The starting design is a helical minibinder of 93 residues, modelled against prefoldin subunit beta from Aquificota.

Target sequence: MNNQPTLSESLVLQLQLVRAELEQLERVKEFLKKLEPGRKIYINLGEVMAESNYLEAMQYLEEKEKELRALLLELESKVSASQFKV

Starting binder sequence: MSEEEILKGKSEDEKAFARKIFSRFDEVKRLFEEVKRLRREGKEEEAREVARKFLMKGRKFLVVLNLVGAGLPPDYVLYMQRETKKMIKEVES

Folding the sequences together gives this model.
């Protein structure tokens, strides 16, 4: 038997994760504004953290936010469609 | 490196940010240990429910760690990331 989540369960999970990332992204942007001068800023590349600066990090976060909001709209649409079987 | 050492010399805003991250890591670890305990005790149905909660919290925590790190040492962020991935893999296996 298949132990994988259903399509609807997988979509809901993805939606929850995208929402969590957007929430944290807002917290990180607010935190960066409050950093003490001279603190180092890093971007997580997965296996390494790359040193950056305030301007680069904010640009990175803004681009990621745009991508996540587009994905959020797509996922919300797919979840809504999966819940209406007409 | 200990959480106390990480917080030393930081502003209150930096401490608050770091403490939220530490608290989420602690919750993920607690749920992981509970899954293992329930499995050892043979409580399979309860273990499946806690595992579901653990996997959601763990995956959300990985998302939190994927963002820019400024209030935490980079090696500690990578450590928490690796440990969380390890726990998720064990629960899913």
């Amino acid at each position: 038997m298949n132990n994988q989540p259903t399509l609807s369960e997988s979509l809901v999970l993805q939606l929850q994760l995208v929402r969590a990332e957007l929430e944290q992204l807002e917290r990180v942007k607010e935190f960066l504004k409050k950093l003490e001068p001279g603190r180092k800023i890093y971007i997580n590349l997965g296996e390494v953290m790359a040193e950056s600066n305030y301007l680069e990090a904010m640009q990175y976060l803004e681009e990621k936010e745009k991508e996540l909001r587009a994905l959020l709209l797509e996922l919300e649409s797919k979840v809504s469609a999966s819940q209406f079987k007409v | 490196m200990s959480e106390e050492e990480i917080l030393k010399g930081k502003s209150e805003d930096e401490k608050a940010f770091a403490r939220k991250i530490f608290s989420r890591f602690d919750e993920v670890k607690r749920l992981f240990e509970e899954v293992k305990r329930l499995r050892r005790e043979g409580k399979e149905e309860e273990a499946r429910e806690v595992a579901r909660k653990f996997l959601m919290k763990g995956r959300k925590f990985l998302v939190v760690l994927n963002l820019v790190g400024a209030g935490l040492p980079p090696d500690y962020v990578l450590y928490m990331q690796r440990e969380t991935k390890k726990m998720i893999k064990e629960v899913e296996s």

The binder's second and third helices lie against a helical stretch of the target, with binder Phe17 on target Val28 and Phe31, and binder Glu14 forming a salt bridge to target Arg39. The loop after the third helix sets Leu67 and Val68 among the target's helices and runs beside the strand carrying target Tyr42, while the fourth helix covers target Met49. All structures and outcomes here are computed predictions, and none has been checked by experiment.

Binder Asp13, in the second helix, rests against target Lys34. Is aspartate 13 to serine deleterious to predicted binding?

Result: Yes, it is predicted to be deleterious, and the starting design stays. Ser13 only grazes target Phe31 and Lys34, and binder Ala70 loses target Leu35. Serine probably offers too little reach, and it gives up a charge that complements lysine.

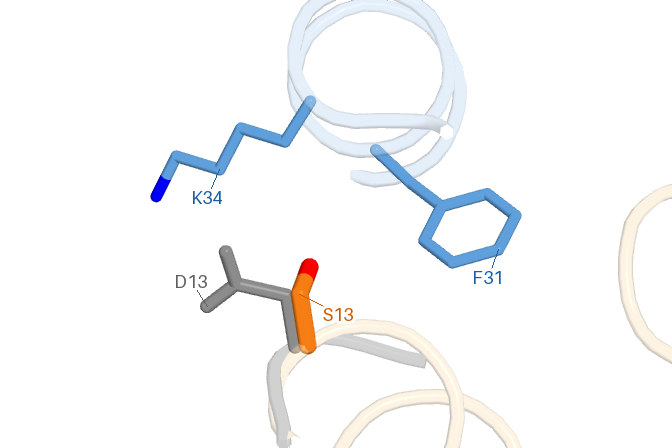
Aspartate 13 to serine beside target Phe31 and Lys34, with the old side chain gray, the new one orange and target residues blue. Here and below, any dashes link polar atoms that lie close in one sampled model; only those that persist from model to model count as bonds in the text.

Binder Val63, in the third helix, touches target Glu21, and loop residue Gly69 makes a backbone hydrogen bond with target Tyr42. Are valine 63 to alanine and glycine 69 to histidine together expected to enhance or reduce affinity?

Result: They are expected to enhance it, and both are carried forward. Ala63 still meets Glu21, while His69 keeps the backbone bond and adds contact with target Met49. That added surface may outweigh a hydrogen bond lost by binder Glu14, though neither mutation is tried alone.

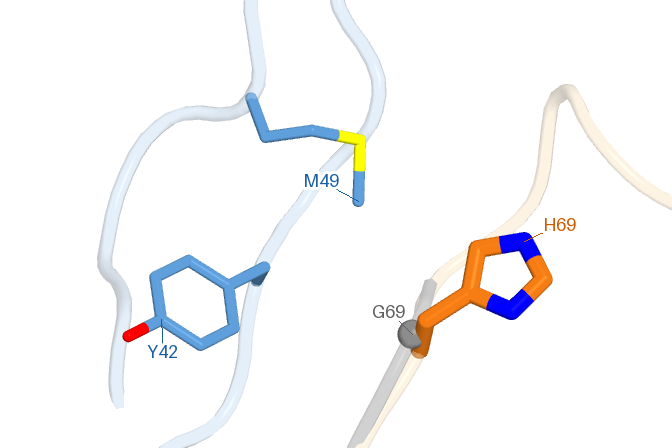
Glycine 69 to histidine, with target Tyr42 and Met49.

Binder Ser11, in the first loop, now only skims target Glu36 and Arg39, as Asp13 does target Phe31 and Lys34. Is weaker binding predicted for serine 11 to threonine with aspartate 13 to tyrosine?

Result: No, better binding is predicted, and this becomes the best design so far. Thr11 settles against Glu36, Tyr13 lies on Phe31 and Lys34, and binder Glu14 regains its hydrogen bond to the Glu36 backbone. A ring plausibly suits the neighboring phenylalanine and lysine's long carbon chain, but the gain belongs to the pair.

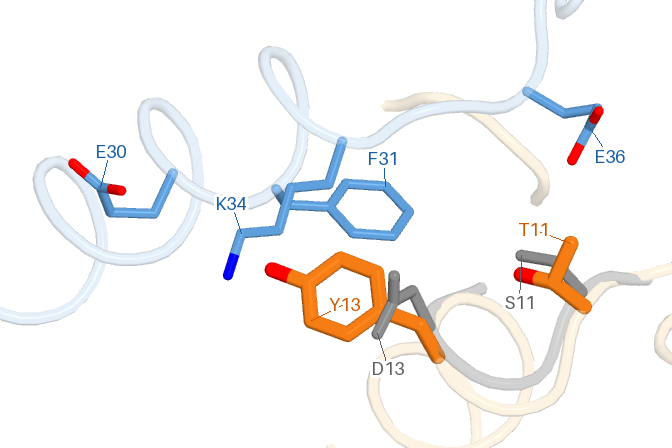
Aspartate 13 to tyrosine and serine 11 to threonine, with target Glu30, Phe31, Lys34 and Glu36.

Binder Leu65 ends the third helix with a backbone hydrogen bond to target Asn44, and Leu78, in the fourth, covers target Glu47, Val48 and Met49. With leucine 65 to isoleucine and leucine 78 to tyrosine, would predicted binding suffer?

Result: Yes, predicted binding suffers badly, and the pair is dropped. The binder cannot be placed reliably, so there are no contacts to explain the loss or assign it to either mutation.

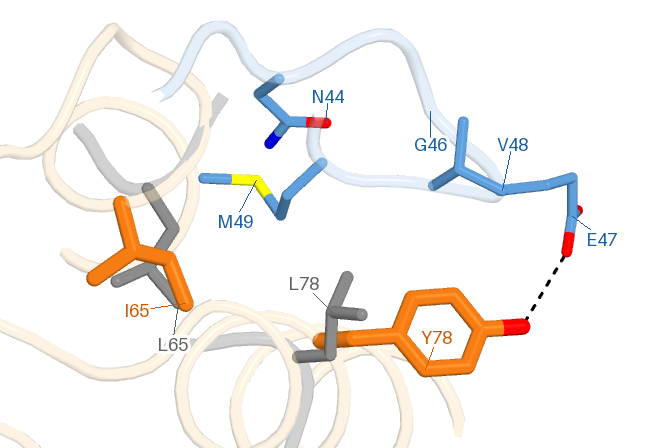
Leucine 78 to tyrosine and leucine 65 to isoleucine, with target Asn44, Gly46, Glu47, Val48 and Met49.

Binder Lys10, in the first loop, brushes target Arg39, while Phe17 spans target Arg27, Val28 and Phe31. Would lysine 10 to phenylalanine with phenylalanine 17 to glutamine be expected to mature affinity?

Result: No, predicted affinity erodes sharply, and neither is kept. Phe10 leans on Arg39, but Gln17 retains only Phe31. Losing a ring from this largely hydrophobic patch is a likely cost, although the mutations come together.

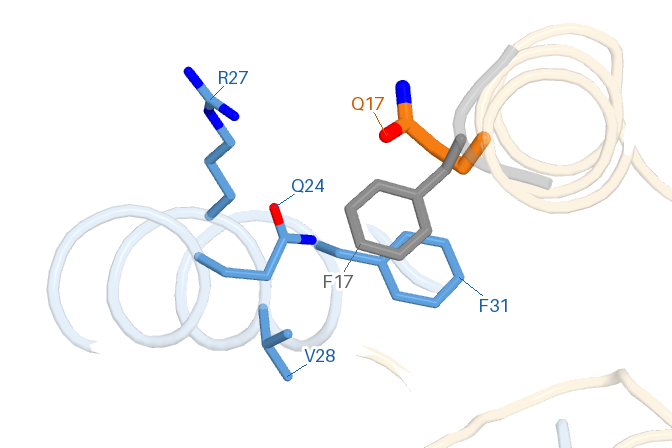
Phenylalanine 17 to glutamine, with target Gln24, Arg27, Val28 and Phe31.

Binder Leu67 touches target Glu21, Gln24, Leu25 and Lys64 and shares a backbone hydrogen bond with Asn44. Binder Val68 nestles among target Val28, Leu32, Ile43, Ala57, Tyr60 and Leu61. After leucine 67 to histidine and valine 68 to threonine, is the design predicted to hold on as well?

Result: No, its modelled hold is far weaker, and it is set aside. The binder shifts position, and neither new residue keeps a lasting contact. The pair probably makes the loop too polar for this greasy pocket.

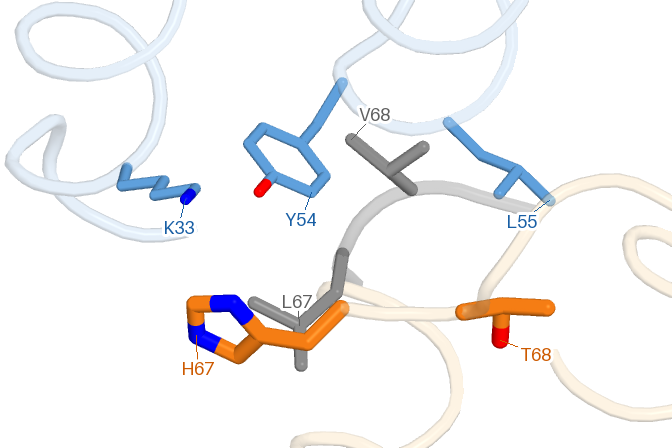
Leucine 67 to histidine and valine 68 to threonine, with the old binder laid onto the new pose beside target Lys33, Tyr54 and Leu55.

Binder Phe17 covers the target's Val28 and Phe31 patch, and Leu67 lies between target Glu21, Gln24, Leu25 and Lys64. Is phenylalanine 17 to serine with leucine 67 to glutamate deleterious?

Result: Yes, severely so in the prediction, and both are discarded. Ser17 reaches only Phe31, while Glu67 keeps just Leu25 and the backbone bond to target Asn44. Both sites lose hydrophobic cover, and the new acid may sit poorly near Glu21.

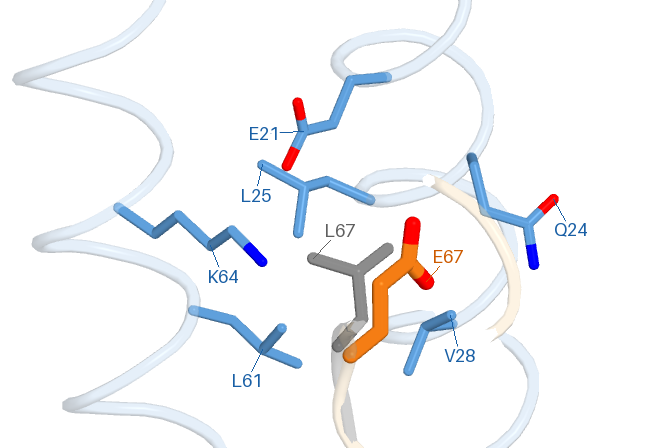
Leucine 67 to glutamate, with target Glu21, Gln24, Leu25, Val28, Leu61 and Lys64.

The ring of binder Phe17 reaches target Arg27 as well as Val28 and Phe31. Is phenylalanine 17 to glutamate, on its own, expected to enhance or reduce affinity?

Result: It is expected to reduce it, so Phe17 stays. Glu17 touches only Phe31 and forms no salt bridge with Arg27. This single mutation suggests that the site values broad nonpolar contact above a potential charge partner.

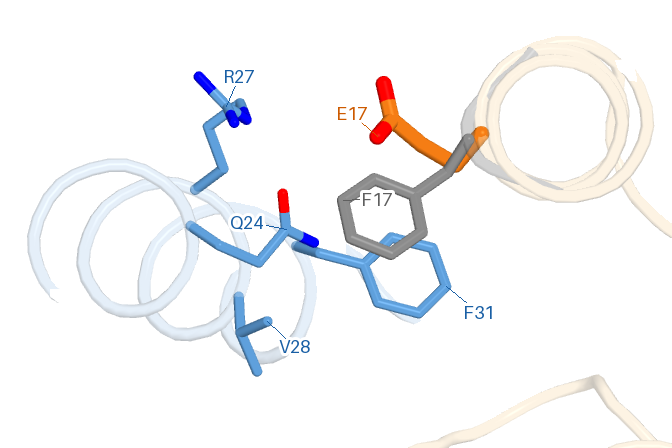
Phenylalanine 17 to glutamate, with target Gln24, Arg27, Val28 and Phe31.

Binder Phe17 sits on the target's helix at Phe31, and Leu78 on its strand at Met49. Is weaker binding expected from phenylalanine 17 to methionine with leucine 78 to arginine?

Result: Yes, much weaker binding is expected, and the pair is rejected. No dependable arrangement of the complex emerges. Losing a ring at one site and adding a charge at the other could each contribute, but that is conjecture.

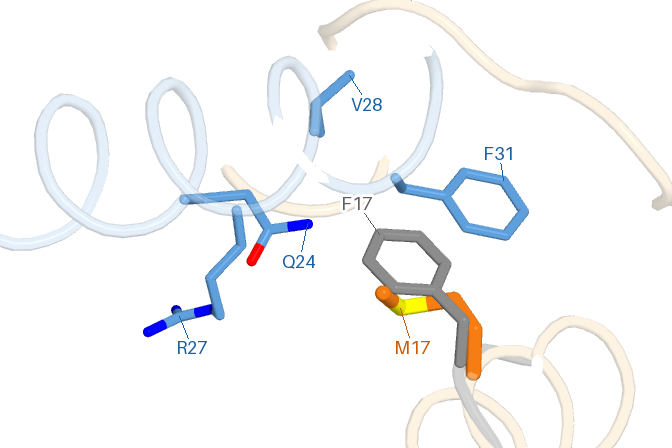
Phenylalanine 17 to methionine, with target Gln24, Arg27, Val28 and Phe31.

Binder Val64, in the third helix, touches target Gln24, and loop residue Ala70 fits against target Leu35 and Ile41. With valine 64 to glutamine and alanine 70 to glutamine, would modelled binding suffer?

Result: Yes, modelled binding falls steeply, and neither is retained. Gln64 still meets Gln24, but Gln70 trades Ile41 for target Arg39. Binder Leu67 loses target Leu25 and binder Val68 loses target Val28, suggesting that the longer polar side chains unseat the loop.

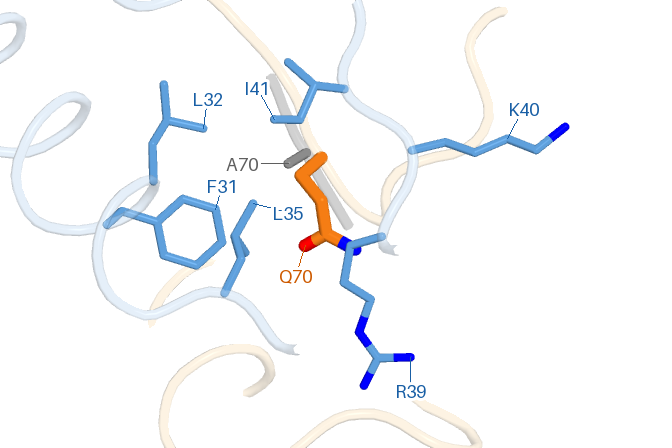
Alanine 70 to glutamine, with target Phe31, Leu32, Leu35, Arg39, Lys40 and Ile41.

Binder Asn66, at the tip of the third helix, lies just within reach of target Asn44, Gly46, Tyr60 and Lys64. Would asparagine 66 to leucine be expected to mature affinity?

Result: No, predicted affinity stays about flat, and Asn66 remains. Leu66 makes only glancing contact with Asn44, Gly46 and Tyr60, so this side chain seems to contribute little in either form.

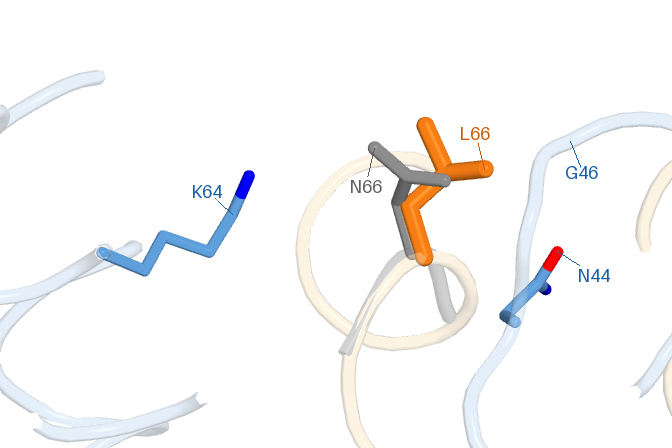
Asparagine 66 to leucine, with target Asn44, Gly46 and Lys64.

Binder Lys10 makes only light contact with target Arg39. After lysine 10 to leucine, does the modelled design hold on as well?

Result: Yes, and it is predicted to hold better, making this the best design so far. The contacts do not explain the gain: Leu10 also just grazes Arg39, and binder Glu14 loses target Leu35. Removing a positive charge near the arginine may help.

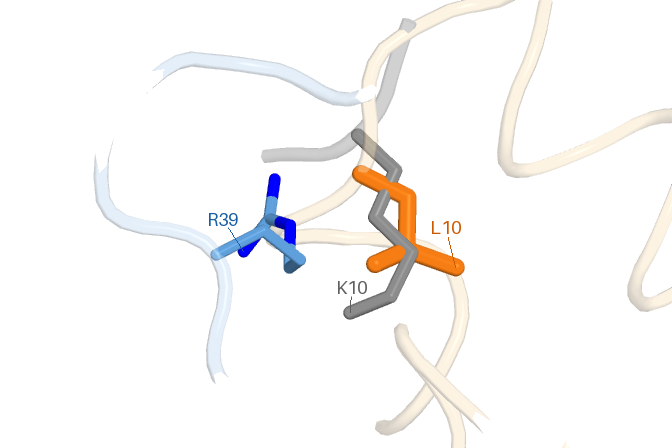
Lysine 10 to leucine, with target Arg39.

Binder Glu14 touches target Phe31, forms the salt bridge with Arg39 and hydrogen bonds to the Glu36 backbone. Binder Phe17 spans target Arg27, Val28 and Phe31. Is glutamate 14 to valine with phenylalanine 17 to tyrosine deleterious?

Result: Yes, it is computed to be deleterious, and neither is adopted. Each new residue keeps only Phe31, and binder Gly9 loses its backbone hydrogen bond to Arg39. New hydrogen bonds from binder Tyr13 to the target backbone apparently cannot compensate.

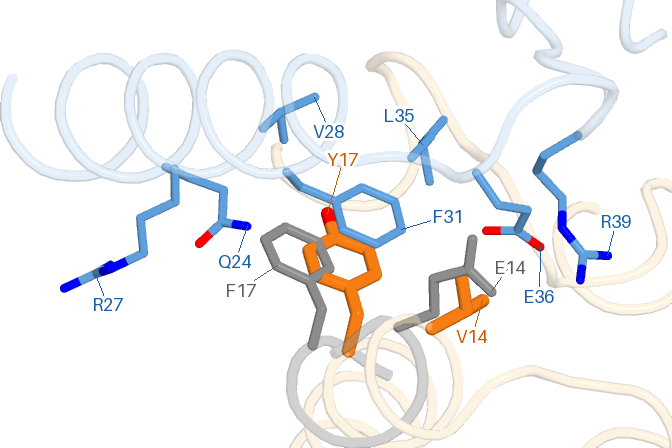
Glutamate 14 to valine and phenylalanine 17 to tyrosine, with target Gln24, Arg27, Val28, Phe31, Leu35, Glu36 and Arg39.

Binder Glu14 links to target Glu36 and Arg39, and Val64 rests on target Gln24. Are glutamate 14 to leucine and valine 64 to threonine expected to enhance or reduce affinity?

Result: They are expected to reduce it greatly, and both are dropped. Thr64 keeps Gln24, and Leu14 touches target Phe31 and Arg39, but the salt bridge and hydrogen bond vanish. Binder Gly9 and Thr11 also let go, hinting that the glutamate organizes this corner, though position 64 may share responsibility.

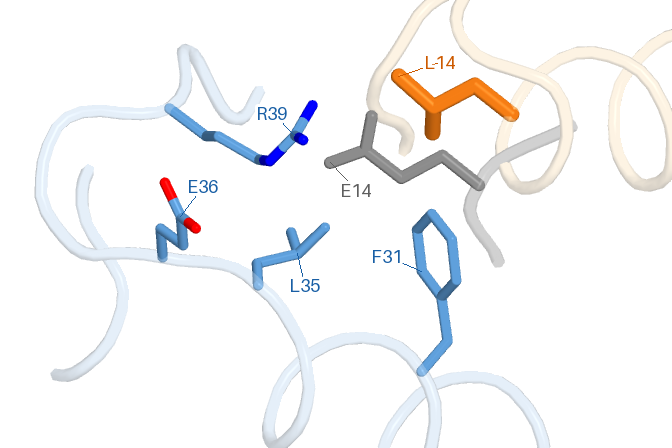
Glutamate 14 to leucine, with target Phe31, Leu35, Glu36 and Arg39.

Binder Met56, in the third helix, touches target Leu13 and Gln16, while Gln81, in the fourth, hydrogen bonds to target Asn44 and the Gly46 backbone. Is weaker binding predicted for methionine 56 to tryptophan with glutamine 81 to asparagine?

Result: Yes, far weaker binding is predicted, and the pair goes no further. Trp56 swaps Leu13 for target Leu17, and Asn81 has no persistent partner. Asparagine is probably too short for those hydrogen bonds, and the bulky ring may add strain.

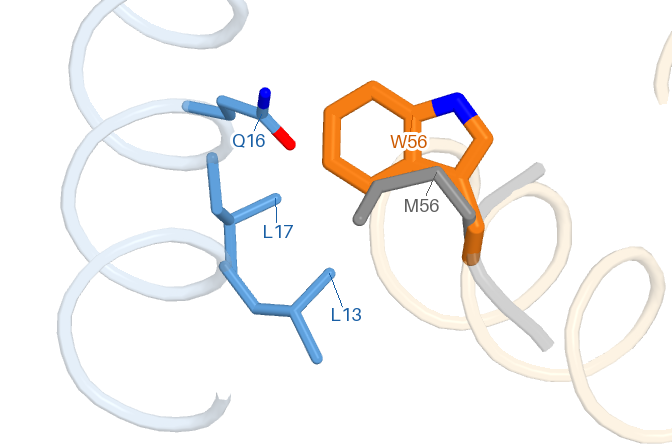
Methionine 56 to tryptophan, with target Leu13, Gln16 and Leu17.

Binder Pro74, early in the fourth helix, lies against target Tyr42 and Met49, and Phe17 against target Arg27, Val28 and Phe31. With phenylalanine 17 to valine and proline 74 to aspartate, would computed binding suffer?

Result: Yes, it is predicted to suffer heavily, and neither is kept. The binder's position becomes too uncertain to read contacts from. Reduced hydrophobic surface at both sites is one possible cause.

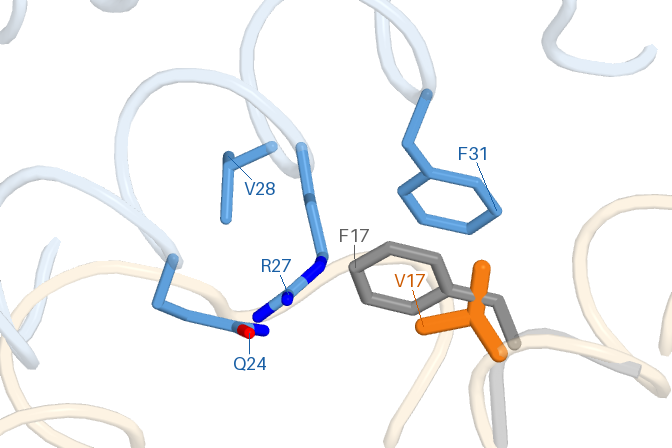
Phenylalanine 17 to valine, laid onto the earlier design's pose, with target Gln24, Arg27, Val28 and Phe31.

Binder Glu14 sits on target Phe31 while engaging Arg39 and the Glu36 backbone. Would glutamate 14 to tyrosine alone be expected to mature affinity?

Result: No, predicted affinity erodes drastically, so Glu14 stays. No trustworthy placement is found. Since valine and leucine here also appear in designs predicted to be weaker, the missing carboxylate is a likely reason, perhaps compounded by tyrosine's bulk.

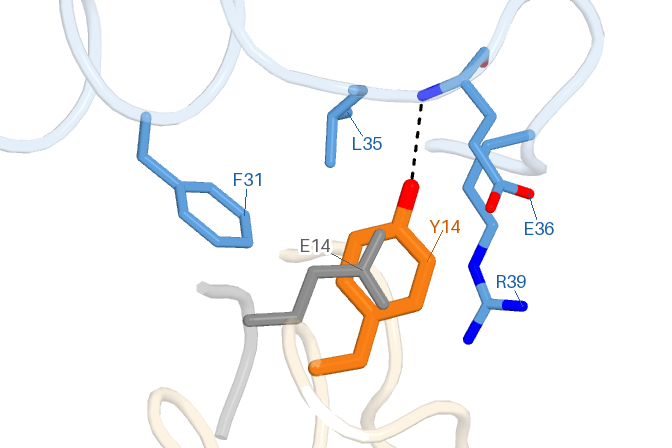
Glutamate 14 to tyrosine, with target Phe31, Leu35, Glu36 and Arg39.

The ring of binder Pro74 meets target Tyr42 and Met49. After proline 74 to isoleucine, is the design expected to hold on as well?

Result: No, it is modelled to hold on less well, and Pro74 remains. Ile74 keeps both partners, but binder Leu78 loses target Val48. Hydrophobicity alone seems insufficient, and proline's compact rigidity may help position the fourth helix.

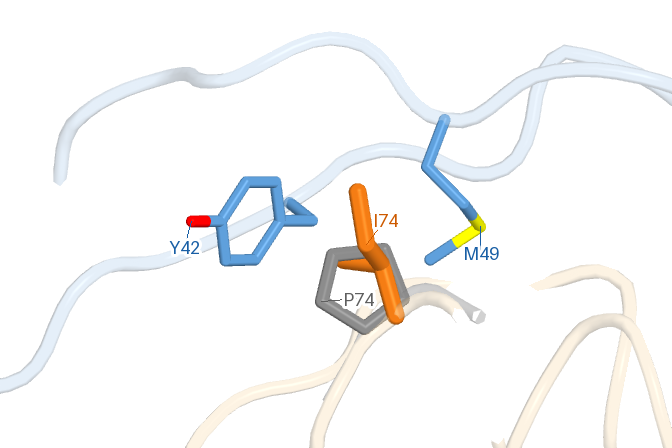
Proline 74 to isoleucine, with target Tyr42 and Met49.

Binder Leu67 occupies the space bordered by target Glu21, Gln24, Leu25 and Lys64. Is leucine 67 to tryptophan deleterious?

Result: Yes, it is predicted to be deleterious, and Leu67 stays. Trp67 hydrogen bonds to Glu21 and newly reaches target Tyr60, Leu61 and Leu68, but it gives up Gln24, and binder Val68 loses target Ile43. The large ring may gain its contacts at the expense of its neighbor's fit.

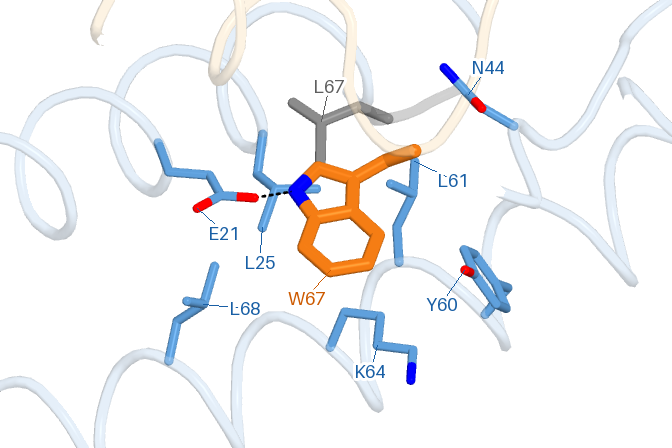
Leucine 67 to tryptophan, with target Glu21, Leu25, Asn44, Tyr60, Leu61, Lys64 and Leu68.

The best design overall carries lysine 10 to leucine, serine 11 to threonine, aspartate 13 to tyrosine, valine 63 to alanine and glycine 69 to histidine. It is predicted to bind far better than the start, with a confidently modelled interface.

Final binder sequence: MSEEEILKGLTEYEKAFARKIFSRFDEVKRLFEEVKRLRREGKEEEAREVARKFLMKGRKFLAVLNLVHAGLPPDYVLYMQRETKKMIKEVES

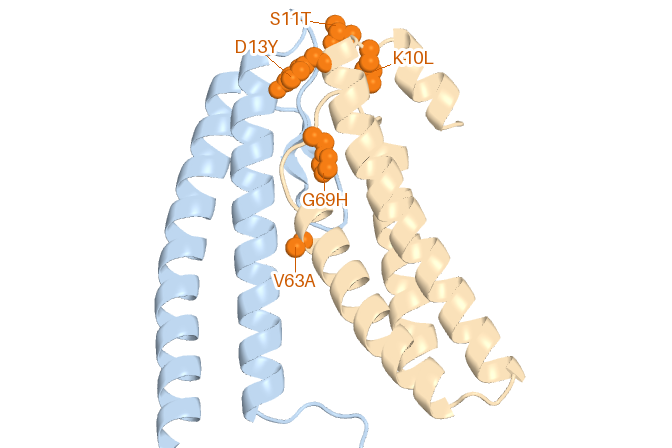
The final complex, with the target pale blue, the binder pale orange and side chains that differ from the start as orange spheres.

Against this target, the predictions favor glutamate at binder position 14, pairing with target Arg39, and phenylalanine at 17, covering target Val28 and Phe31. They favor moderately sized hydrophobic residues at 67 and 68 among the target's helices, backbone hydrogen bonds to target Tyr42 and Asn44, and proline at 74. On evidence from paired mutations only, they also favor a small residue at 70, leucine at 78 and glutamine's reach at 81.

The predicted gains come around this core: leucine at binder position 10, threonine at 11 with tyrosine at 13, and alanine at 63 with histidine at 69. The predictions argue against removing the acid at 14, replacing the phenylalanine at 17, making 67 and 68 polar, or enlarging 67 simply to touch more of the target.